Mutating a minibinder against YdaF

The target was YdaF, a ribosomal N-acetyltransferase. Its binding site spanned several strands and the neighbouring loops and helices, which the 67-residue starting binder met mainly through its third helix.

Target sequence: MSPNNTLQIRPIEARDLDRIWELIYKDETPEWKRWDAPYFEHRAIPYETYRQDAEGHIGREDMWVIEVGGTVYGTVSSYYEDAGKEWLEVGIILHQSDRWNRGLGTRALTLWVSHLFTTRATVRVGLTTWSGNERMMRVAEKVGMQLEGRIRNVRVVDGVRYDSIRMGMLREEWEQRQKRNVSI

Starting binder: GKQITHQEVNELFAEYYAMADDLSDAEVERFSAYVKSLRRRNIDPFVQIHLEDKLSDFQHYVEQRRQ

Computed backbone of the complex, before any changes:
Amino acid sequence: MSPNNTLQIRPIEARDLDRIWELIYKDETPEWKRWDAPYFEHRAIPYETYRQDAEGHIGREDMWVIEVGGTVYGTVSSYYEDAGKEWLEVGIILHQSDRWNRGLGTRALTLWVSHLFTTRATVRVGLTTWSGNERMMRVAEKVGMQLEGRIRNVRVVDGVRYDSIRMGMLREEWEQRQKRNVSI
Amino acid sequence: GKQITHQEVNELFAEYYAMADDLSDAEVERFSAYVKSLRRRNIDPFVQIHLEDKLSDFQHYVEQRRQ
Repeated sequence: MSPNNTLQIRPIEARDLDRIWELIYKDETPEWKRWDAPYFEHRAIPYETYRQDAEGHIGREDMWVIEVGGTVYGTVSSYYEDAGKEWLEVGIILHQSDRWNRGLGTRALTLWVSHLFTTRATVRVGLTTWSGNERMMRVAEKVGMQLEGRIRNVRVVDGVRYDSIRMGMLREEWEQRQKRNVSI
Repeated sequence: GKQITHQEVNELFAEYYAMADDLSDAEVERFSAYVKSLRRRNIDPFVQIHLEDKLSDFQHYVEQRRQ
């Protein structure tokens, strides 16, 4: 029995900055990039360059860390799609999640979506993924999102064409889900 | 250096969507090159993905309207 399997999300603190660099910015081809928009370029950032602006991450309202048993394994993030601040889009990066992190993406995104709906006036939360990332599509469904768009053949990965996938959840749908889950 | 923000991405594309019917294929290509040139050291990967998703959506939008 593991003594500390607790997953939480929390704001970025100064102690996280080196770990965030390791997870996101250190490698040209980090493991998570294979699944997170691999059709777009990713670039490593040298540590010294990263640290020039890294303290700007501390306390961000739009990017938090995913912590499991005291160790940071990834981030959750958001941005507004619209000037009226009624439409949030979310993202997740989760490192080393294969065997030991089963279900962790769903749990982290569930917490993040709940945080956003409870602290913001957003009418919806959505995410963009691609048809080659079936895991993320299933995670979005488990969080309570539904397919809202499929733009065929617009993504190329290793010479193969895939679809852009748009998932989303309305505030009313989230509220109904909370009522059904109140027993836990 | 200053990095482009999510809000600035939204503002850039709102401007180009307003002009979309008036842009030639060459102008769309130059805009695509400009967007790709906005990659800078220290750009937040989430902002980079947002920028490139918006470009992809814009290109699709323009293609659909010309058919």

All structures and effects on binding here were computed, not measured. Each trial mutated the baseline, meaning the best design so far, and was compared with it. Residues belong to the binder unless marked as the target's.

Trial 1 was R39Y/Q48Y. Arg39 in helix 2 formed a salt bridge with target Glu41, whose backbone hydrogen-bonded to Gln48 in helix 3. Predicted binding worsened. No reliable pose emerged, though two bulky rings may have fitted poorly against this loop.

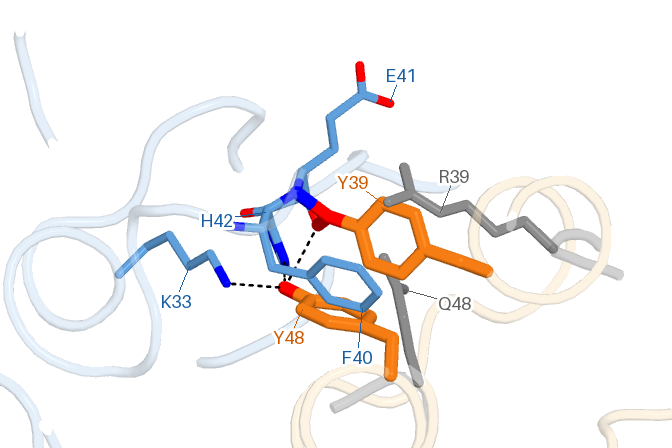
R39Y/Q48Y near target Phe40 and Glu41, with old side chains gray, new ones orange and target residues blue. In every panel, a dashed line is a polar contact in that particular model; the text follows the consensus of the predictions, so the two can differ.

Trial 2, I49L/H50T, changed helix 3, where Ile49 touched target Ala37 and His50 lay against target Tyr79. The forecast was a large impairment of binding. The pose was uncertain, but threonine plausibly lacked the reach of the histidine ring.

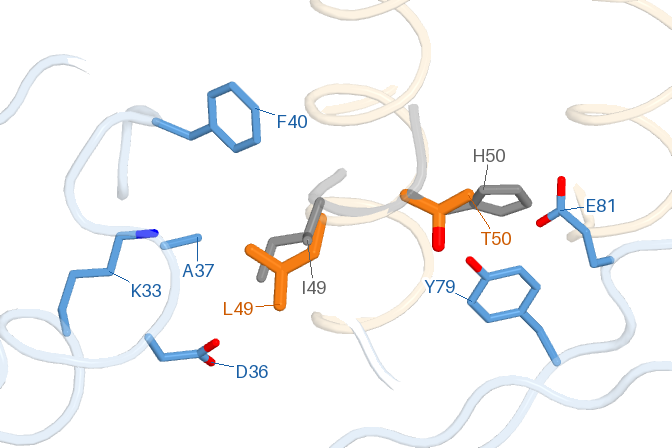
I49L/H50T near target Ala37, Phe40 and Tyr79.

Trial 3, R39Q/F46L, replaced the salt-bridging Arg39 and helix 3's Phe46, which rested on the target strands at Ser77, Ser78, Tyr79, Val90 and Gly91. The pair undermined the modelled interaction. Without a dependable structure, neither mutation could be singled out.

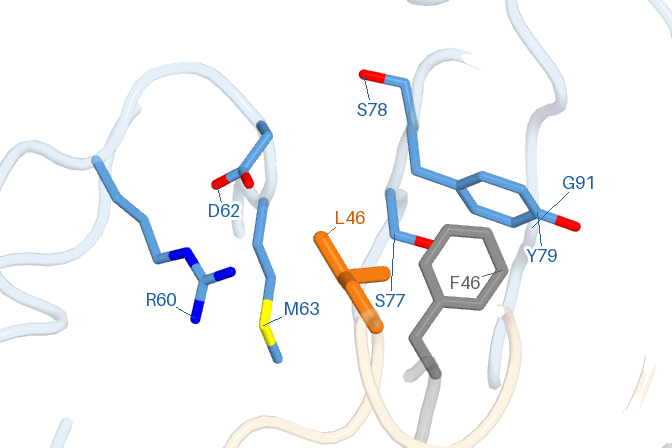
F46L near target Ser77, Tyr79 and Gly91.

Trial 4 was N10V/E52V. Asn10 in helix 1 hydrogen-bonded to the backbone of target Tyr80, and Glu52 in helix 3 leaned on target Phe40. The complex was predicted to be weaker. Its geometry was unresolved, although a valine side chain could not have kept that hydrogen bond.

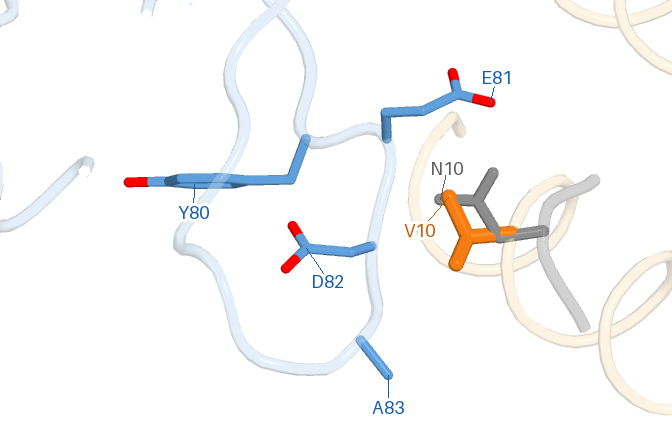
N10V near target Tyr80 and Glu81.

Trial 5, F46N/D57E, changed Phe46 on the strands and helix 3's Asp57, which paired with target Arg166. The binder's computed hold was weaker. No trustworthy pose resulted, so lost ring packing at position 46 was only a possible cause.

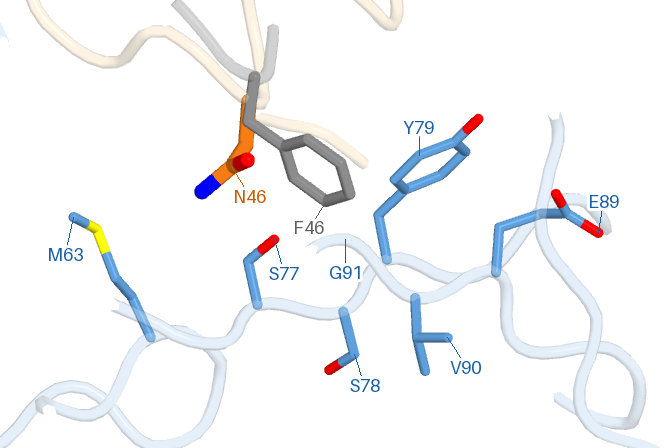
F46N near target Ser77, Val90 and Gly91.

Trial 6 was I43F/S56D. Ile43, in the loop before helix 3, grazed target Tyr25 and Ile45, while Ser56 hydrogen-bonded to target Arg155. These mutations sharply lowered predicted affinity. The binder could not be placed reliably, leaving the drop unexplained.

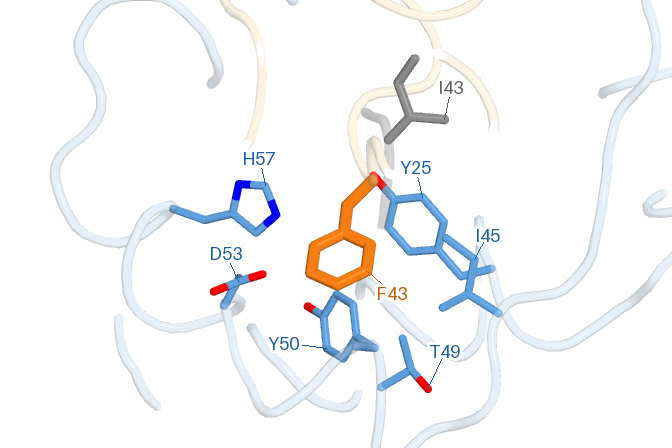
I43F near target Tyr25, Ile45 and Tyr50.

Trial 7, V9A/R39I, changed Val9 in helix 1, which had no lasting target contact, and Arg39, the partner of target Glu41. Computed binding worsened, and the starting design remained the baseline. No clear pose showed whether the missing salt bridge or the smaller residue at position 9 mattered.

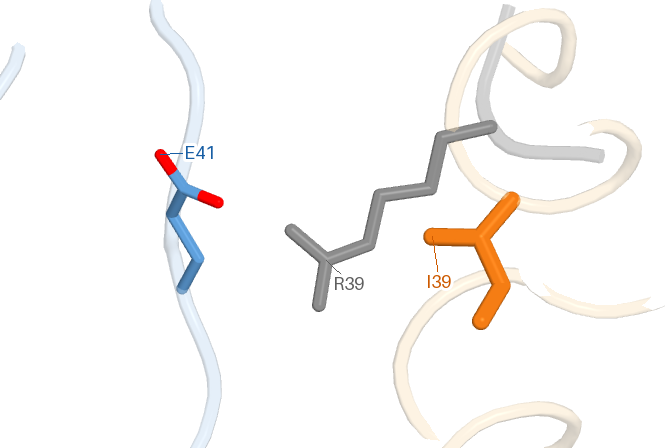
R39I near target Glu41.

Trial 8 was F46H/D53N. Phe46 lay on the strands, while Asp53 in helix 3 touched target Phe40 and formed a salt bridge with target Arg155. The prediction was a large improvement, and this became the baseline.

His46 settled among target Met63, Thr75, Val76, Ser77, Gly91, Ile92 and Ile93, hydrogen-bonding to the threonine and serine. Asn53 held target Arg155 through a hydrogen bond. Elsewhere, Gln3 gained a hydrogen bond to target Asp53, and Arg40 a salt bridge to target Glu41. Histidine probably suited this partly polar pocket by offering both a flat ring for packing and nitrogens for the hydroxyls, although its contribution was not separated from that of Asn53.

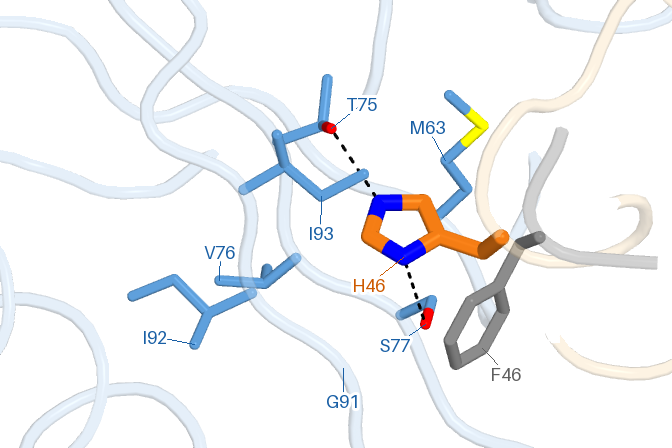
F46H near target Met63, Thr75, Ser77 and Ile93.

Trial 9, H46F/F58Y, replaced His46 in that pocket and helix 3's Phe58, which had no consistent target contact. The modelled complex was much weaker. The pose shifted, with Phe46 touching target Ile24, Met63 and Ile93, while Tyr58 found no steady partner. Losing the histidine's hydrogen bonds seemed the likelier cause.

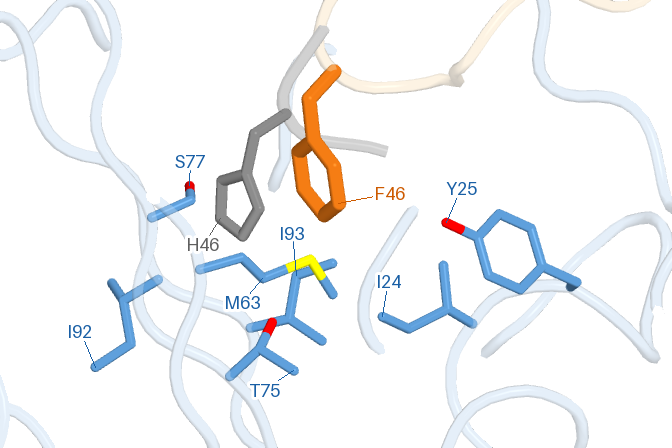
H46F near target Ile24, Met63 and Ile93.

Trial 10 was H6Y/R40H. His6 in helix 1 rested against target Tyr79, and Arg40 in helix 2 paired with target Glu41 while touching the like-charged target Arg43. The predicted hold was far weaker. Tyr6 kept its contact, but His40 only brushed target Arg43, and Ile43 lost its packing against target Tyr50 and Asp53. The missing salt bridge and loosened loop may both have contributed.

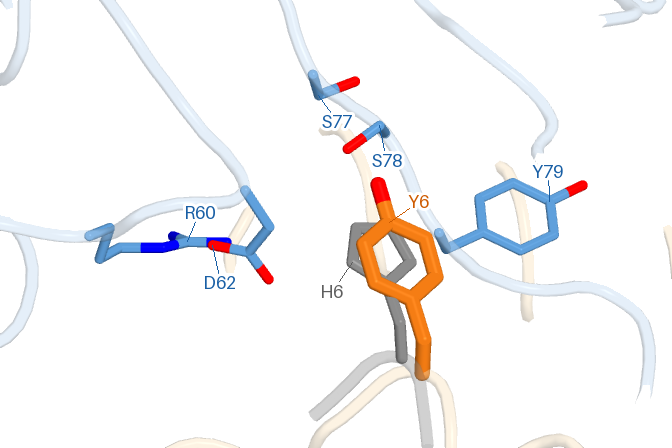
H6Y near target Ser78 and Tyr79.

Trial 11, N42D/H60F, changed loop residue Asn42, which skimmed target Tyr25 and Ile45, and helix 3's His60, which had no stable contact. Expected affinity fell steeply. Neither new residue engaged the target much, and Gln3 and Arg40 lost their bonds to target Asp53 and Glu41. An added negative charge near these acidic residues may have been unwelcome, but the direct contacts explained little.

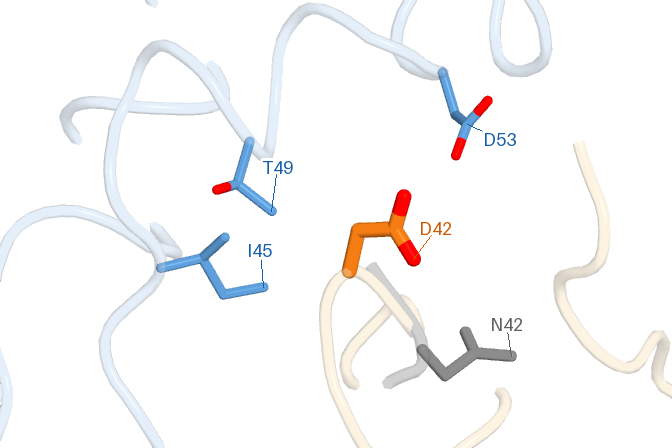
N42D near target Ile45, Thr49 and Asp53.

Trial 12 was I43M/E52L. In the baseline, Ile43 nestled against a target helix at Tyr50, Asp53, Ala54 and His57, its backbone hydrogen-bonding to that histidine, while Glu52 touched target Phe40. Predicted binding worsened greatly. Leu52 retained its contact, but Met43 left the helix and merely grazed target Ile45. The flexible methionine probably could not reproduce isoleucine's compact, branched fit.

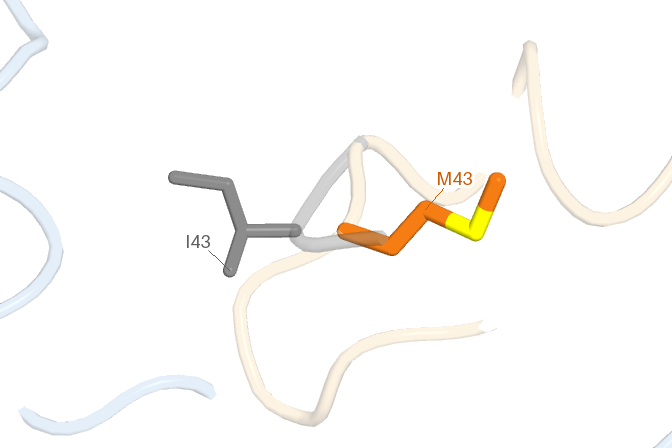
I43M, with the old binder laid onto the new pose and no target residue close enough to draw.

Trial 13 was R39I/E52Q. Both old residues touched target Phe40, and Arg39 also paired with target Glu41. The computed verdict was improvement, and this became the baseline.

Ile39 made no persistent target contact. Gln52 stayed on target Phe40 and added a hydrogen bond to the backbone of target Glu41, while Ser56 gained packing against target Phe40 and Pro45 against target Tyr25. The neutral amide may have helped by supplying a hydrogen-bond donor and removing a negative charge beside a glutamate. R39I had also appeared in the unsuccessful trial 7, so its value remained unclear, but the salt bridge was evidently dispensable here.

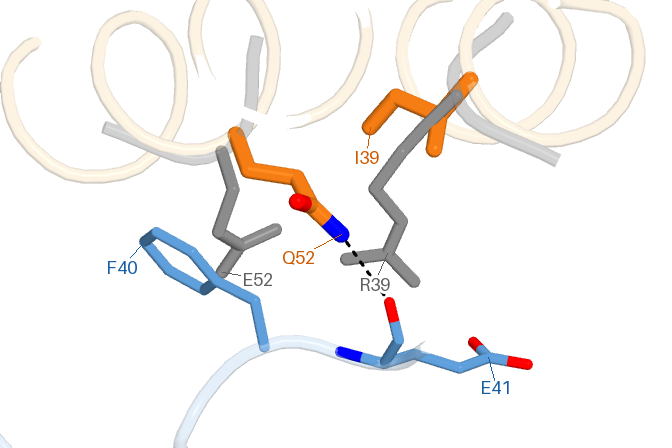
R39I/E52Q near target Phe40 and Glu41.

Trial 14, I43L/H46F, changed Ile43 on the target helix and His46 in the strand pocket. The predicted interaction was severely undermined. Leu43 moved to target Tyr25 and Ile45, while Phe46 kept the histidine's neighbours without its hydrogen bonds. This suggested that branching position and polarity mattered beyond simple bulk, though either mutation could have dominated.

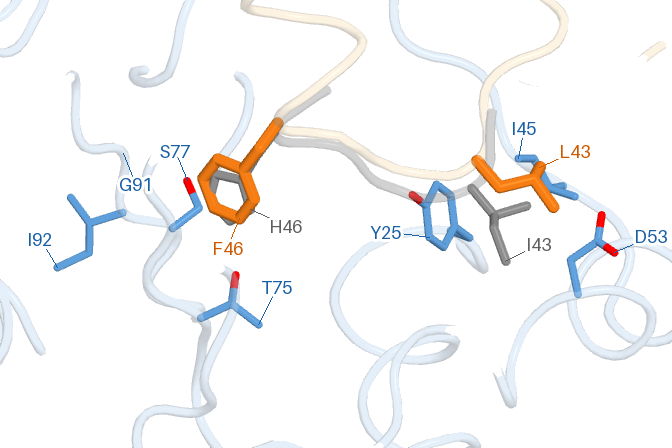
I43L/H46F near target Tyr25, Ile45, Thr75 and Ser77.

Trial 15 was R40Q/D44L. Arg40 now merely sat near target Arg43, while loop residue Asp44 formed a salt bridge with target Arg60 and touched target Met63. The computed complex was far weaker. Gln40 made a backbone hydrogen bond with target Arg43, and Leu44 lay against target His57 and Arg60, but His46 lost its bond to target Thr75. Removing the salt bridge probably cost more than relieving the repulsion gained.

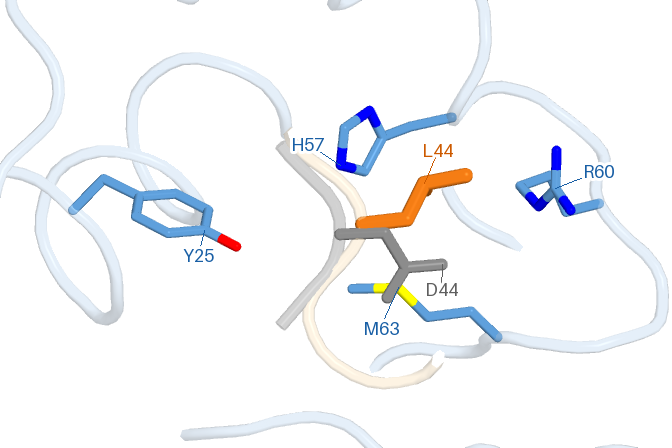
D44L near target His57, Arg60 and Met63.

Trial 16 was H6Y/P45M. His6 touched target Tyr79, and Pro45, at the start of helix 3, fitted against target Ile24, Tyr25 and Ile93. The modelled hold was much weaker. Tyr6 kept its partner and Met45 also reached target Trp32 and His42, but Gln48 lost target Tyr25 and Ile49 lost target Ala37. The longer side chain may have unseated the helix, although H6Y, present in both this loss and trial 10, could not be cleared.

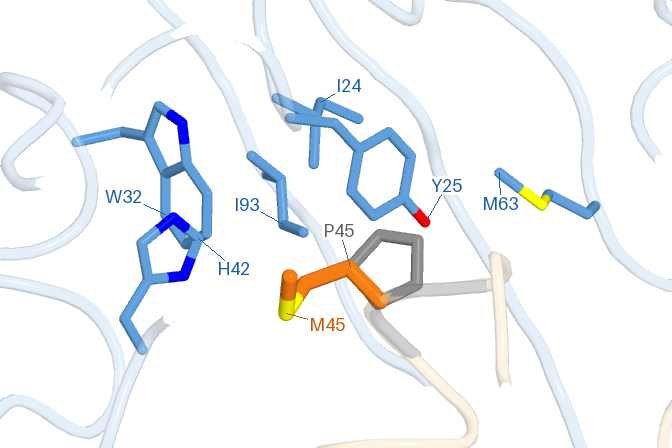
P45M near target Ile24, Tyr25, Trp32 and Ile93.

The best design came from trial 13. It carried R39I/F46H/E52Q/D53N and was predicted to bind far better than the start.

Final binder: GKQITHQEVNELFAEYYAMADDLSDAEVERFSAYVKSLIRRNIDPHVQIHLQNKLSDFQHYVEQRRQ

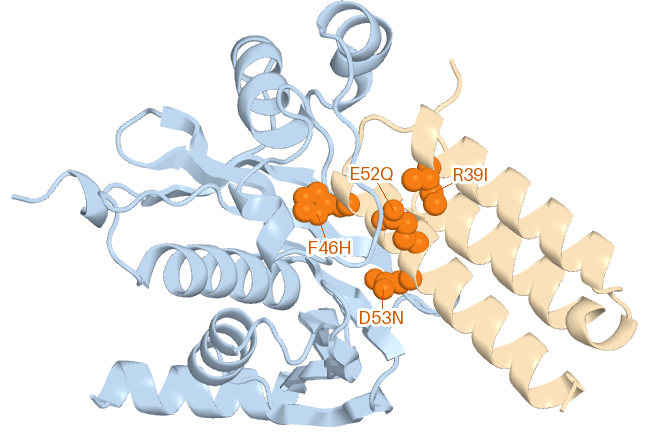
The final complex, with the target pale blue, the binder pale orange and the mutated side chains as orange spheres.

Overall, the predictions favored a closely fitted stretch leading into helix 3: beta-branched Ile43 against the target helix, acidic Asp44 opposite target Arg60, compact Pro45 on a hydrophobic patch, and a hydrogen-bonding ring, His46, at target Thr75 and Ser77. Further along, they favored neutral amides at positions 52 and 53, beside target Phe40, Glu41 and Arg155. The best design also kept His6 and His50 on target Tyr79, hydrogen bonds from Asn10 and Ser56, and salt bridges from Lys54 and Asp57 to target Glu81 and Arg166.

The predictions disfavored variants that returned phenylalanine to position 46, reshaped Ile43, enlarged Pro45, removed the charge at 44 or added an acid at 42, even when new contacts appeared. Because every trial paired its mutations, each of these single-position preferences remained an inference.